Client: The target is a YlbF family regulator from Oscillospiraceae: MSDYIDILLTALEDELFPSLGKDYFLSLQQANDALTALSATLTDQQRALLDSYEDASAAAGSAYQDAYARRAFLLAREVYR

The starting antibody Fv is: VH: QVQLVQSGAEVKKPGASVKVSCKASGYTLTNYALSWVRQAPGQGLEWMGWINPRRGTTNYAQKLQGRVTMTTDTSTSTAYMELRSLRSDDTAVYYCARSQRFSFFLTILWGRGTLVTVSS VL: DIQMTQSPSSVSASVGDRVTITCRASQGIYDFLAWYQQKPGKAPKLLIYAAFLLQSGVPSRFSGSGSGTDFTLTISSLQPEDFATYYCQQIYSRPWTFGGGTKVEIK

Backbone model:
């Protein structure tokens, strides 16, 4: 059962993407280029390890982002009562 | 290694339903959003909707509201798109496509497509 | 929904030509535009994101420009492997709509 904060966070995704600035996209490009370059130097076994690292890192990042966003909503609620 | 494996071609009659599967291989399904995009023969790309498997939330193109359902099964690492009340103009290749990390709106990993033919 | 109008619908060109494809959004989308290339029987391939950023592995002869409502994809010197259909997509607001496509054909 989702609480109201989960509903608000889902709606926030619609607003988040348009709010991203140029520095975000340039950083994303730098990361993607570096990853592509690294991947091209790897053996199949090393590439599998990198894929595993990226997968675990994505899960951790998503969990952190959700926790951070929920905390920010709760803080804003206190500040703007 | 990291890929999306889609179910095979289907032939359906008008009024029927179709459920296309998209299996995530080599990565964790719930870490990324999935979009479904279709393309009628000789026509352009049409965004159908997407699903955030982590939250189970969906967003569908307005013209398909009420006829489309997108789901995931995390135990089989498989996403599904079901289209109901099929018409001949639903004949198309149906693609599933995965977002990039931290950029749910950028789609870089695509399945091969599934041809669905609706004929009477 | 944001409508994406792409022009021309097709262009006939020779190897070495400069090809320009335009895309117009029905409202401002800042830089939230992507360009895709699709060859027959294949899934689309991302070329450019954020209007002008080149995806990894895409040749530098491809470039994107524009902001707001008017966007351009340019191929500076057309190569044989560039004969394909090109699509823009706005990634500003769901539904993330595509343009109608531009087919680049051998003259």
């Amino acid at each position: 059962m989702s609480d109201y904060i989960d509903i608000l966070l889902t709606a926030l995704e619609d607003e988040l993407f348009p709010s991203l600035g140029k520095d975000y996209f340039l950083s994303l490009q730098q990361a993607n280029d570096a990853l592509t370059a690294l991947s091209a130097t790897l053996t199949d076994q090393q590439r599998a390890l990198l894929d595993s690292y990226e997968d675990a890192s994505a899960a951790a990042g998503s969990a952190y982002q959700d926790a951070y966003a929920r905390r920010a909503f709760l803080l804003a609620r206190e500040v703007y009562r | 290694q990291v890929q999306l494996v889609q179910s095979g071609a289907e032939v359906k009659k008008p009024g029927a339903s179709v459920k296309v599967s998209c299996k995530a291989s080599g990565y964790t399904l719930t870490n990324y959003a999935l979009s479904w995009v279709r393309q009628a023969p000789g026509q352009g790309l049409e965004w159908m909707g997407w699903i955030n498997p982590r939250r189970g939330t969906t967003n569908y193109a307005q013209k398909l509201q009420g006829r489309v359902t997108m789901t995931t099964d995390t135990s089989t690492s498989t996403a599904y798109m079901e289209l109901r009340s099929l018409r001949s103009d639903d004949t198309a290749v149906y693609y599933c496509a995965r977002s990039q990390r931290f950029s749910f709106f950028l789609t870089i990993l695509w399945g091969r497509g599934t041809l669905v033919t609706v004929s009477s | 929904d944001i409508q994406m109008t792409q022009s021309p619908s097709s262009v006939s060109a020779s190897v070495g030509d400069r090809v320009t494809i335009t895309c117009r959004a029905s409202q401002g989308i800042y830089d939230f535009l992507a360009w895709y290339q699709q060859k027959p029987g294949k899934a689309p391939k991302l070329l450019i994101y954020a209007a002008f950023l080149l995806q990894s592995g895409v040749p530098s002869r491809f470039s994107g420009s524009g902001s707001g409502t008017d966007f351009t994809l340019t191929i500076s010197s057309l190569q044989p492997e560039d004969f394909a259909t090109y699509y823009c997509q706005q990634i500003y607001s769901r539904p993330w709509t595509f343009g109608g496509g531009t087919k680049v054909e051998i003259k």

Consultant: All structures and binding changes here are computed predictions, not measurements.

Client: Numbering each chain sequentially, the first round is VL R94E, in CDR-L3. What happens?

Consultant: Predicted affinity falls sharply. VL Arg94 forms a salt bridge with target Asp14, and glutamate probably turns that attraction into repulsion. The mutant cannot be placed reliably on the target, so its contacts are unknown. The starting design remains the current lead.

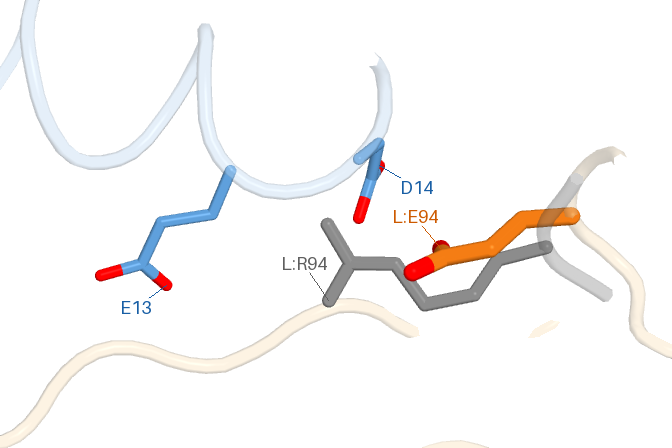
VL R94E near target Glu13 and Asp14, with the old side chain gray, the new one orange and target residues blue. Dashes in these pictures mark polar contacts in a single prediction; only those that persist from model to model count as bonds in the text.

Client: What about VH F104P in CDR-H3, together with VL Y30R/L54R in CDR-L1 and CDR-L2?

Consultant: This variant is predicted to bind better and becomes the current lead. VH Pro104 rests against target Phe17, which the phenylalanine only grazed. VL Arg30 hydrogen-bonds to the backbone of target Pro18 and Leu20, where tyrosine had no lasting contact; arginine's long side chain suits reaching backbone carbonyls. VL position 54 keeps its backbone hydrogen bond to target Gln29. No single mutation can be given the credit.

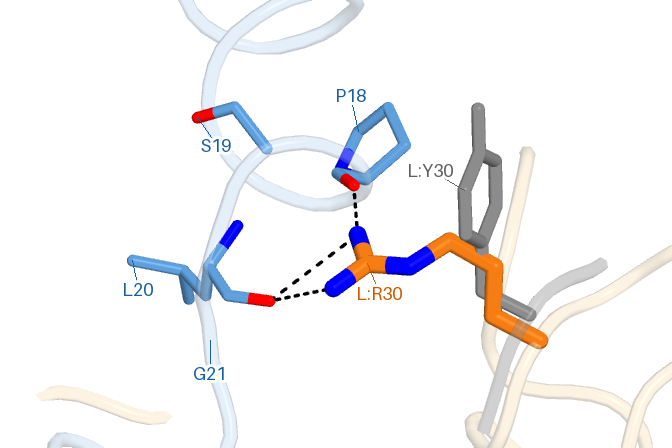
VL Y30R beside target Pro18, Ser19, Leu20 and Gly21.

Client: Next is VH R55F in CDR-H2, with VL S56R/R94T in CDR-L2 and CDR-L3.

Consultant: It is expected to be a far weaker binder, so the current lead stays. The mutations remove VH Arg55, which pairs with target Glu13 and Asp66, VL Arg94, which pairs with target Asp14, and VL Ser56, which hydrogen-bonds to target Asp33 and Thr36. The new complex is too uncertain to read, but stripping those acids of their positive partners is a plausible cause.

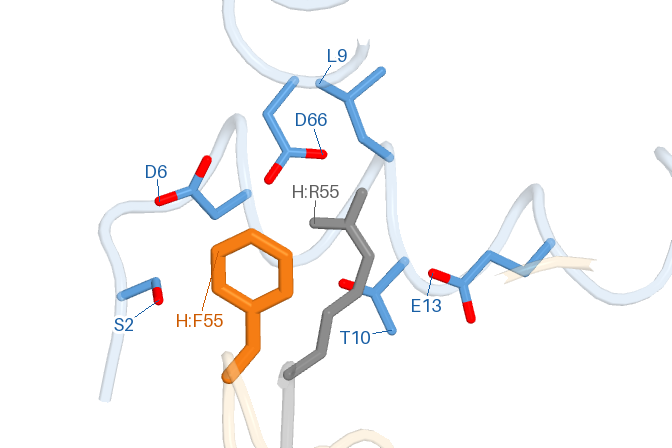
VH R55F with target residues including Leu9, Glu13 and Asp66.

Client: How does VL A50Y, in CDR-L2, fare?

Consultant: Predicted affinity rises, and the mutation joins the current lead. Alanine touched only target Phe25. Tyrosine lies against both Phe25 and Lys22 of the target and hydrogen-bonds to the Lys22 backbone. The larger ring presumably covers this helix more fully, outweighing some packing lost elsewhere on target Leu20 and Phe17.

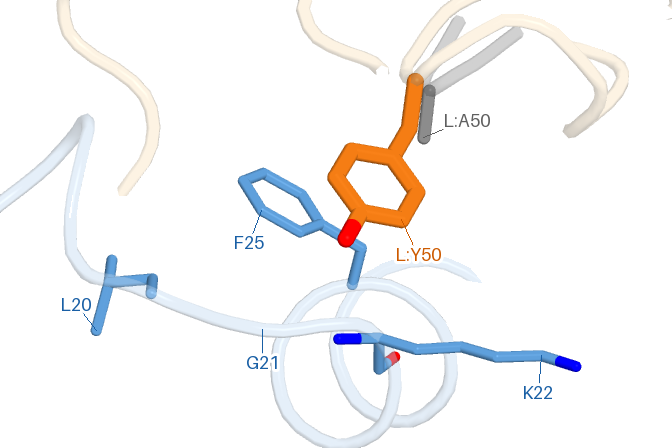
VL A50Y beside target Leu20, Gly21, Lys22 and Phe25.

Client: And VH Y32L in CDR-H1, with VL Y49H/Y50R where the framework meets CDR-L2?

Consultant: The combination is predicted to weaken binding and is dropped. VL Arg50 still meets target Phe25 but loses target Lys22, and VL His49 hardly reaches target Gln29. VH position 32 goes from marginal contact to none that persists. A new salt bridge from VL Asp31 to target Lys22 apparently does not compensate. Reduced aromatic packing may be responsible, though the three effects cannot be separated.

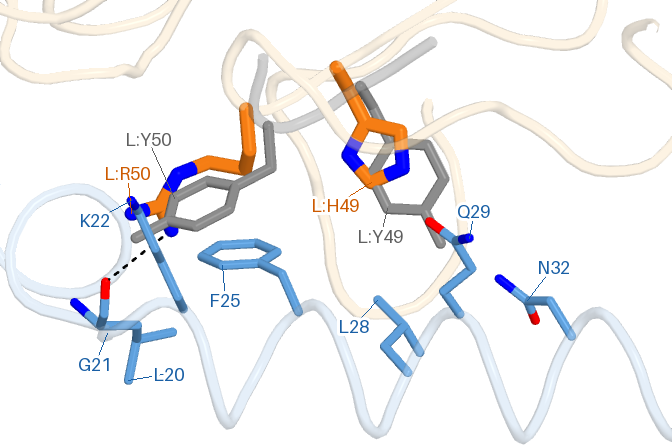
VL Y49H/Y50R with target residues including Lys22, Phe25 and Gln29.

Client: What comes of VH Y27S/N31A in CDR-H1, plus VL L53T in CDR-L2?

Consultant: The variant is predicted to bind worse, leaving the current lead in place. VH Ala31 still sits against target Ala58 and Ala59 but loses asparagine's hydrogen bonds to target Asp55, although VH Ser27 gains one there. VL Thr53 keeps target Gln29 but gives up leucine's contact with target Phe25. Either loss could matter.

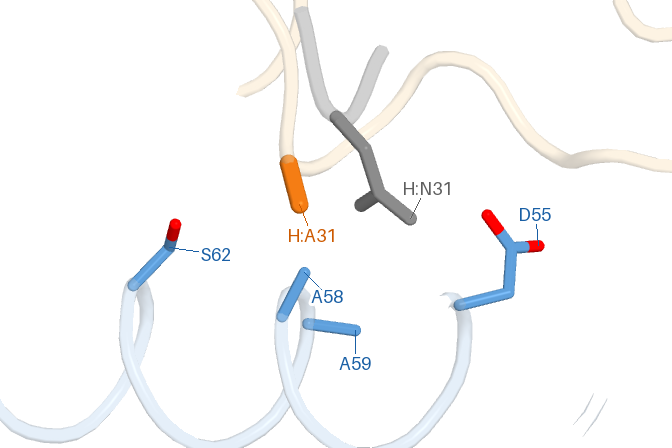
VH N31A near target Asp55, Ala58, Ala59 and Ser62.

Client: What does VH R54Y do in CDR-H2?

Consultant: Predicted affinity is about the same, and the current lead keeps arginine. Tyrosine preserves the contact with target Ser62 and replaces the salt bridge to target Asp66 with packing. That bridge seems dispensable, perhaps because VH Arg55 also pairs with the same aspartate.

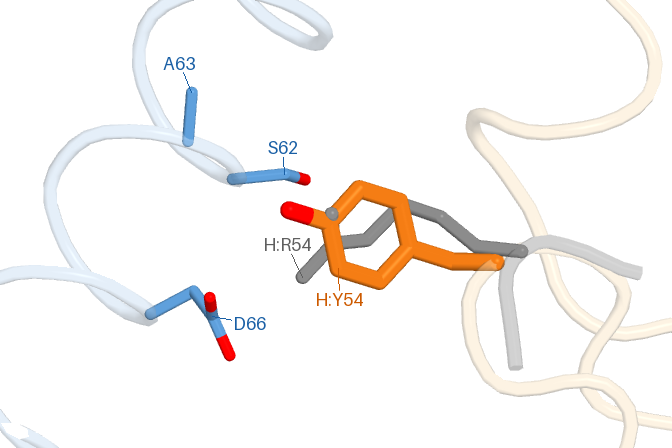
VH R54Y beside target Ser62, Ala63 and Asp66.

Client: How about VH R55V in CDR-H2, with VL F32Y/R94V in CDR-L1 and CDR-L3?

Consultant: Predicted affinity falls steeply, and none of these is kept. VL Tyr32 retains the ring's packing and adds hydrogen bonds to the backbone of target Phe17, Pro18 and Leu20. However, the short, neutral valines scarcely reach the target, and the salt bridges those positions made to target Glu13, Asp66 and Asp14 disappear. VH Arg54 picks up target Glu13, but the lost charges probably outweigh these gains.

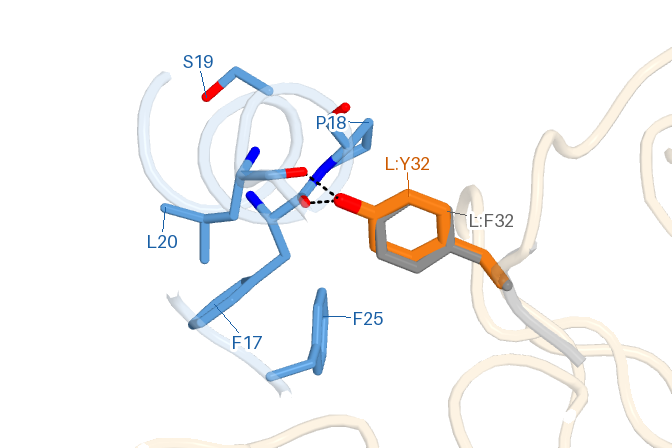
VL F32Y with target residues including Phe17, Pro18, Leu20 and Phe25.

Client: The next round is VH N59R, in CDR-H2.

Consultant: Predicted binding is essentially unchanged, so it is not adopted. Asparagine had no stable contact, while arginine forms a salt bridge with target Asp14. That acid already has VL Arg94 as a partner, so a second may add little.

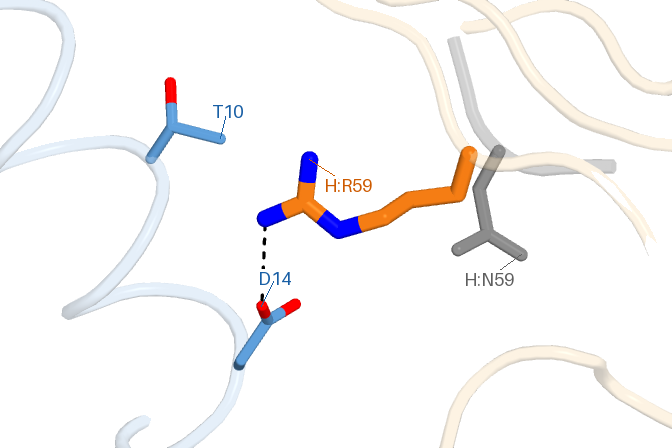
VH N59R near target Thr10 and Asp14.

Client: And VH N31H, in CDR-H1?

Consultant: It is expected to bind about equally well, and asparagine stays. Histidine makes the same hydrogen bonds to the side chain and backbone of target Asp55, while its packing shifts from target Ala58 and Ala59 to Asp55 and Ala59. Either polar side chain seems able to do the job.

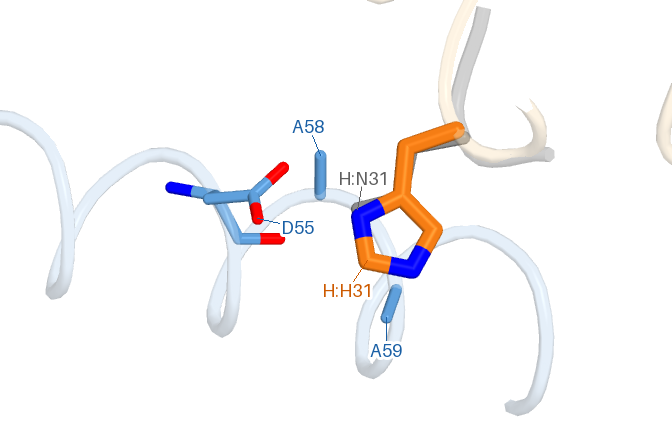
VH N31H beside target Asp55, Ala58 and Ala59.

Client: What happens with VL L53Q, in CDR-L2?

Consultant: This is expected to be a weaker binder, so leucine stays. Like threonine earlier, glutamine keeps target Gln29 but loses target Phe25. Other contacts go too, including VL Tyr49's packing against target Gln29 and VH Gln100's hydrogen bond to target Asn32. Since this mutation comes alone, it is better evidence that the position favors a hydrophobic side chain against the target's ring.

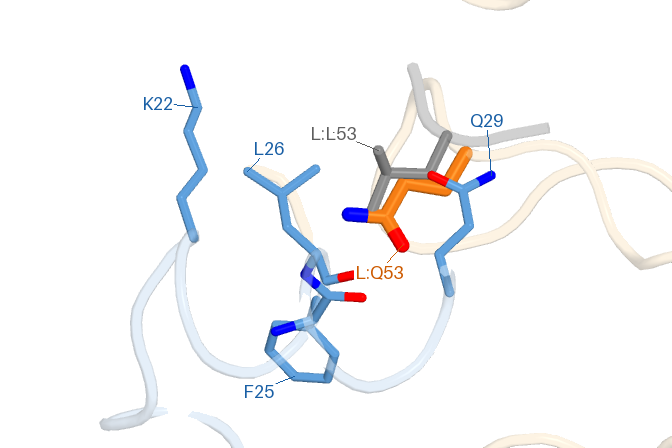
VL L53Q near target Lys22, Phe25, Leu26 and Gln29.

Client: What about VH F105G, in CDR-H3?

Consultant: It is predicted to strengthen binding and enters the current lead. Phenylalanine lay against target Phe17 and Phe25, whereas glycine only brushes Phe17. The gains come from its neighbors: VH Ser103 now contacts target Phe17 and hydrogen-bonds to target Tyr24, and VH Gln100 meets target Leu28, although VH Arg101 loses target Ser57. Removing the bulky ring may let the loop settle more closely.

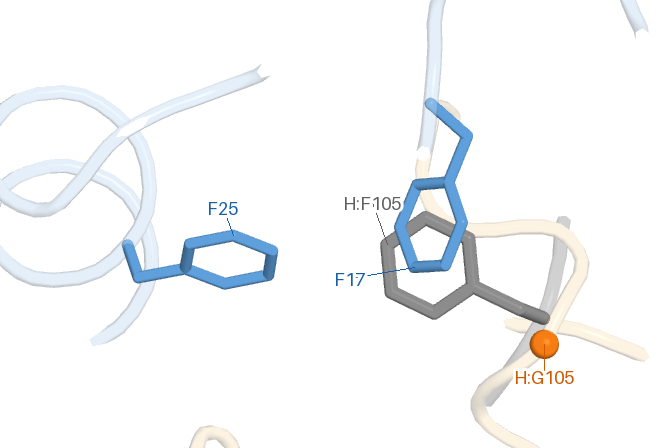
VH F105G beside target Phe17 and Phe25.

Client: And VH G105S at that same position?

Consultant: Predicted affinity holds steady, and glycine is retained. Serine also just grazes target Phe17, while VL Ile91 loses its contact with that ring. This suggests that small size matters more here than glycine's special flexibility.

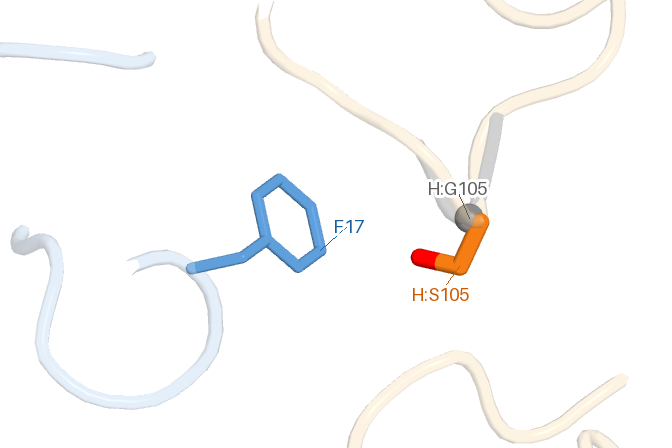
VH G105S near target Phe17.

Client: How does VH R101Y, also in CDR-H3, turn out?

Consultant: Predicted affinity falls, so the current lead keeps arginine. Tyrosine still rests on target Ala58 but lacks the hydrogen bond to its backbone. Losing that bond, and perhaps a positive charge facing an acidic target, is the likely cost.

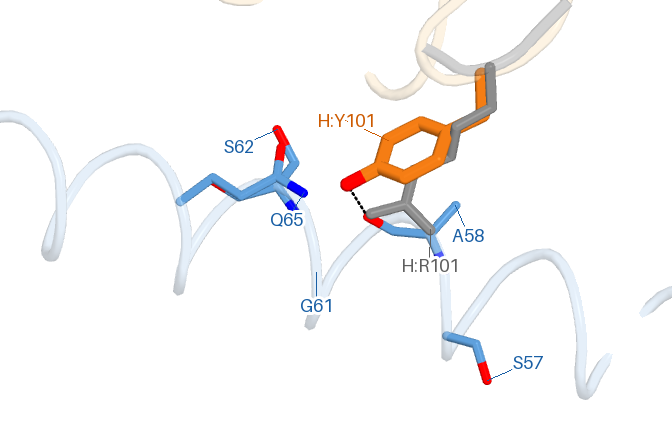
VH R101Y with target residues including Ser57, Ala58 and Gln65.

Client: What is the effect of VL Y50F, in CDR-L2?

Consultant: Predicted binding hardly moves, and tyrosine stays. Phenylalanine loses the hydrogen bond to the backbone of target Lys22 but preserves the packing against target Lys22 and Phe25. The earlier gain over alanine therefore probably comes from the ring more than the hydroxyl.

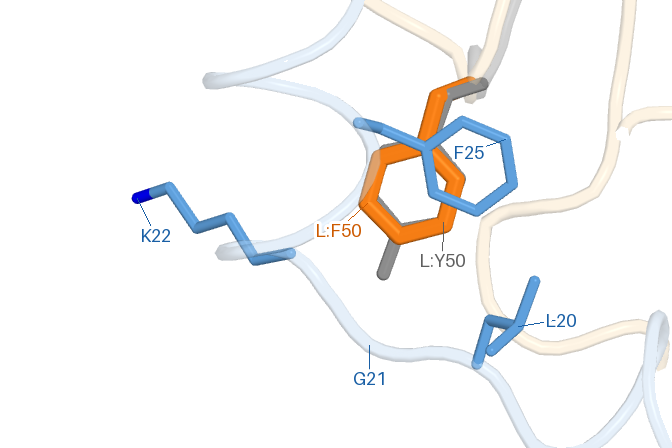
VL Y50F beside target Leu20, Gly21, Lys22 and Phe25.

Client: And VH Y32V, in CDR-H1?

Consultant: It is predicted to bind much like the current lead and is not carried forward. Tyrosine only skims target Ala58, and valine makes no consistent contact, so there seems to be little to lose.

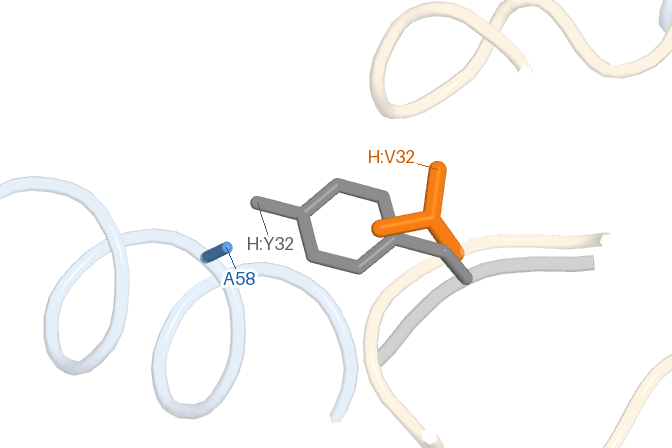
VH Y32V near target Ala58.

Client: What about VH S103A in CDR-H3, with VL Y49F/I91V in the framework and CDR-L3?

Consultant: Predicted affinity stays level, and the current lead stands. VL Phe49 keeps target Phe25 and Gln29, and VL Val91 keeps target Phe17, as befits conservative swaps. VH Ala103 loses the hydrogen bond to target Tyr24 and most of its contact with target Phe17. New packing elsewhere, including VH Leu106 against that same ring, may offset this.

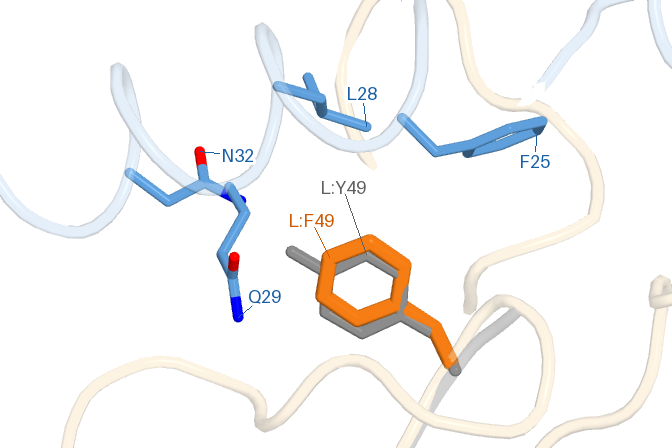
VL Y49F beside target Phe25, Leu28, Gln29 and Asn32.

Client: Which design is best overall?

Consultant: The one carrying VH F104P/F105G and VL Y30R/A50Y/L54R. It is expected to be a far stronger binder than the starting Fv, with moderate confidence in the modelled interface. Its sequence is: VH: QVQLVQSGAEVKKPGASVKVSCKASGYTLTNYALSWVRQAPGQGLEWMGWINPRRGTTNYAQKLQGRVTMTTDTSTSTAYMELRSLRSDDTAVYYCARSQRFSPGLTILWGRGTLVTVSS VL: DIQMTQSPSSVSASVGDRVTITCRASQGIRDFLAWYQQKPGKAPKLLIYYAFLRQSGVPSRFSGSGSGTDFTLTISSLQPEDFATYYCQQIYSRPWTFGGGTKVEIK

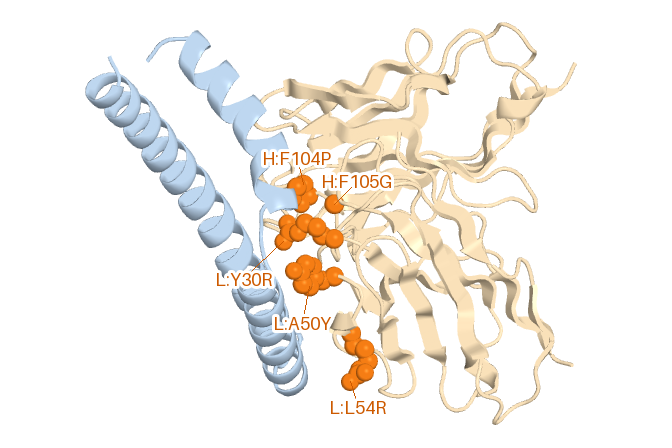
The whole final complex, with the target pale blue, the binder pale orange and side chains that differ from the start as orange spheres.

Client: So what does this target want from a binder?

Consultant: First, the predictions favor positive partners for its acids: VL Arg94 for target Asp14, and VH Arg55 for target Glu13 and Asp66. Every large predicted loss involves replacing VL Arg94. The case for VH Arg55 is less certain, since it never changes alone.

Second, they favor hydrophobic cover for target Phe25, from an aromatic ring at VL 50 and leucine at VL 53. Near target Phe17, they favor a small residue, glycine or serine, at VH 105.

Third, they favor hydrogen bonds to the target backbone from VH Arg101 and possibly VL Arg30, though the latter's benefit is seen only together with VH Pro104 and VL Arg54. At VH 31, either asparagine or histidine suits target Asp55.

The changes to avoid are an acidic or neutral residue at VL 94, a polar one at VL 53, tyrosine at VH 101 and a bulky ring at VH 105. Extra contacts alone do not ensure higher predicted affinity, as the second salt bridge to target Asp14 shows.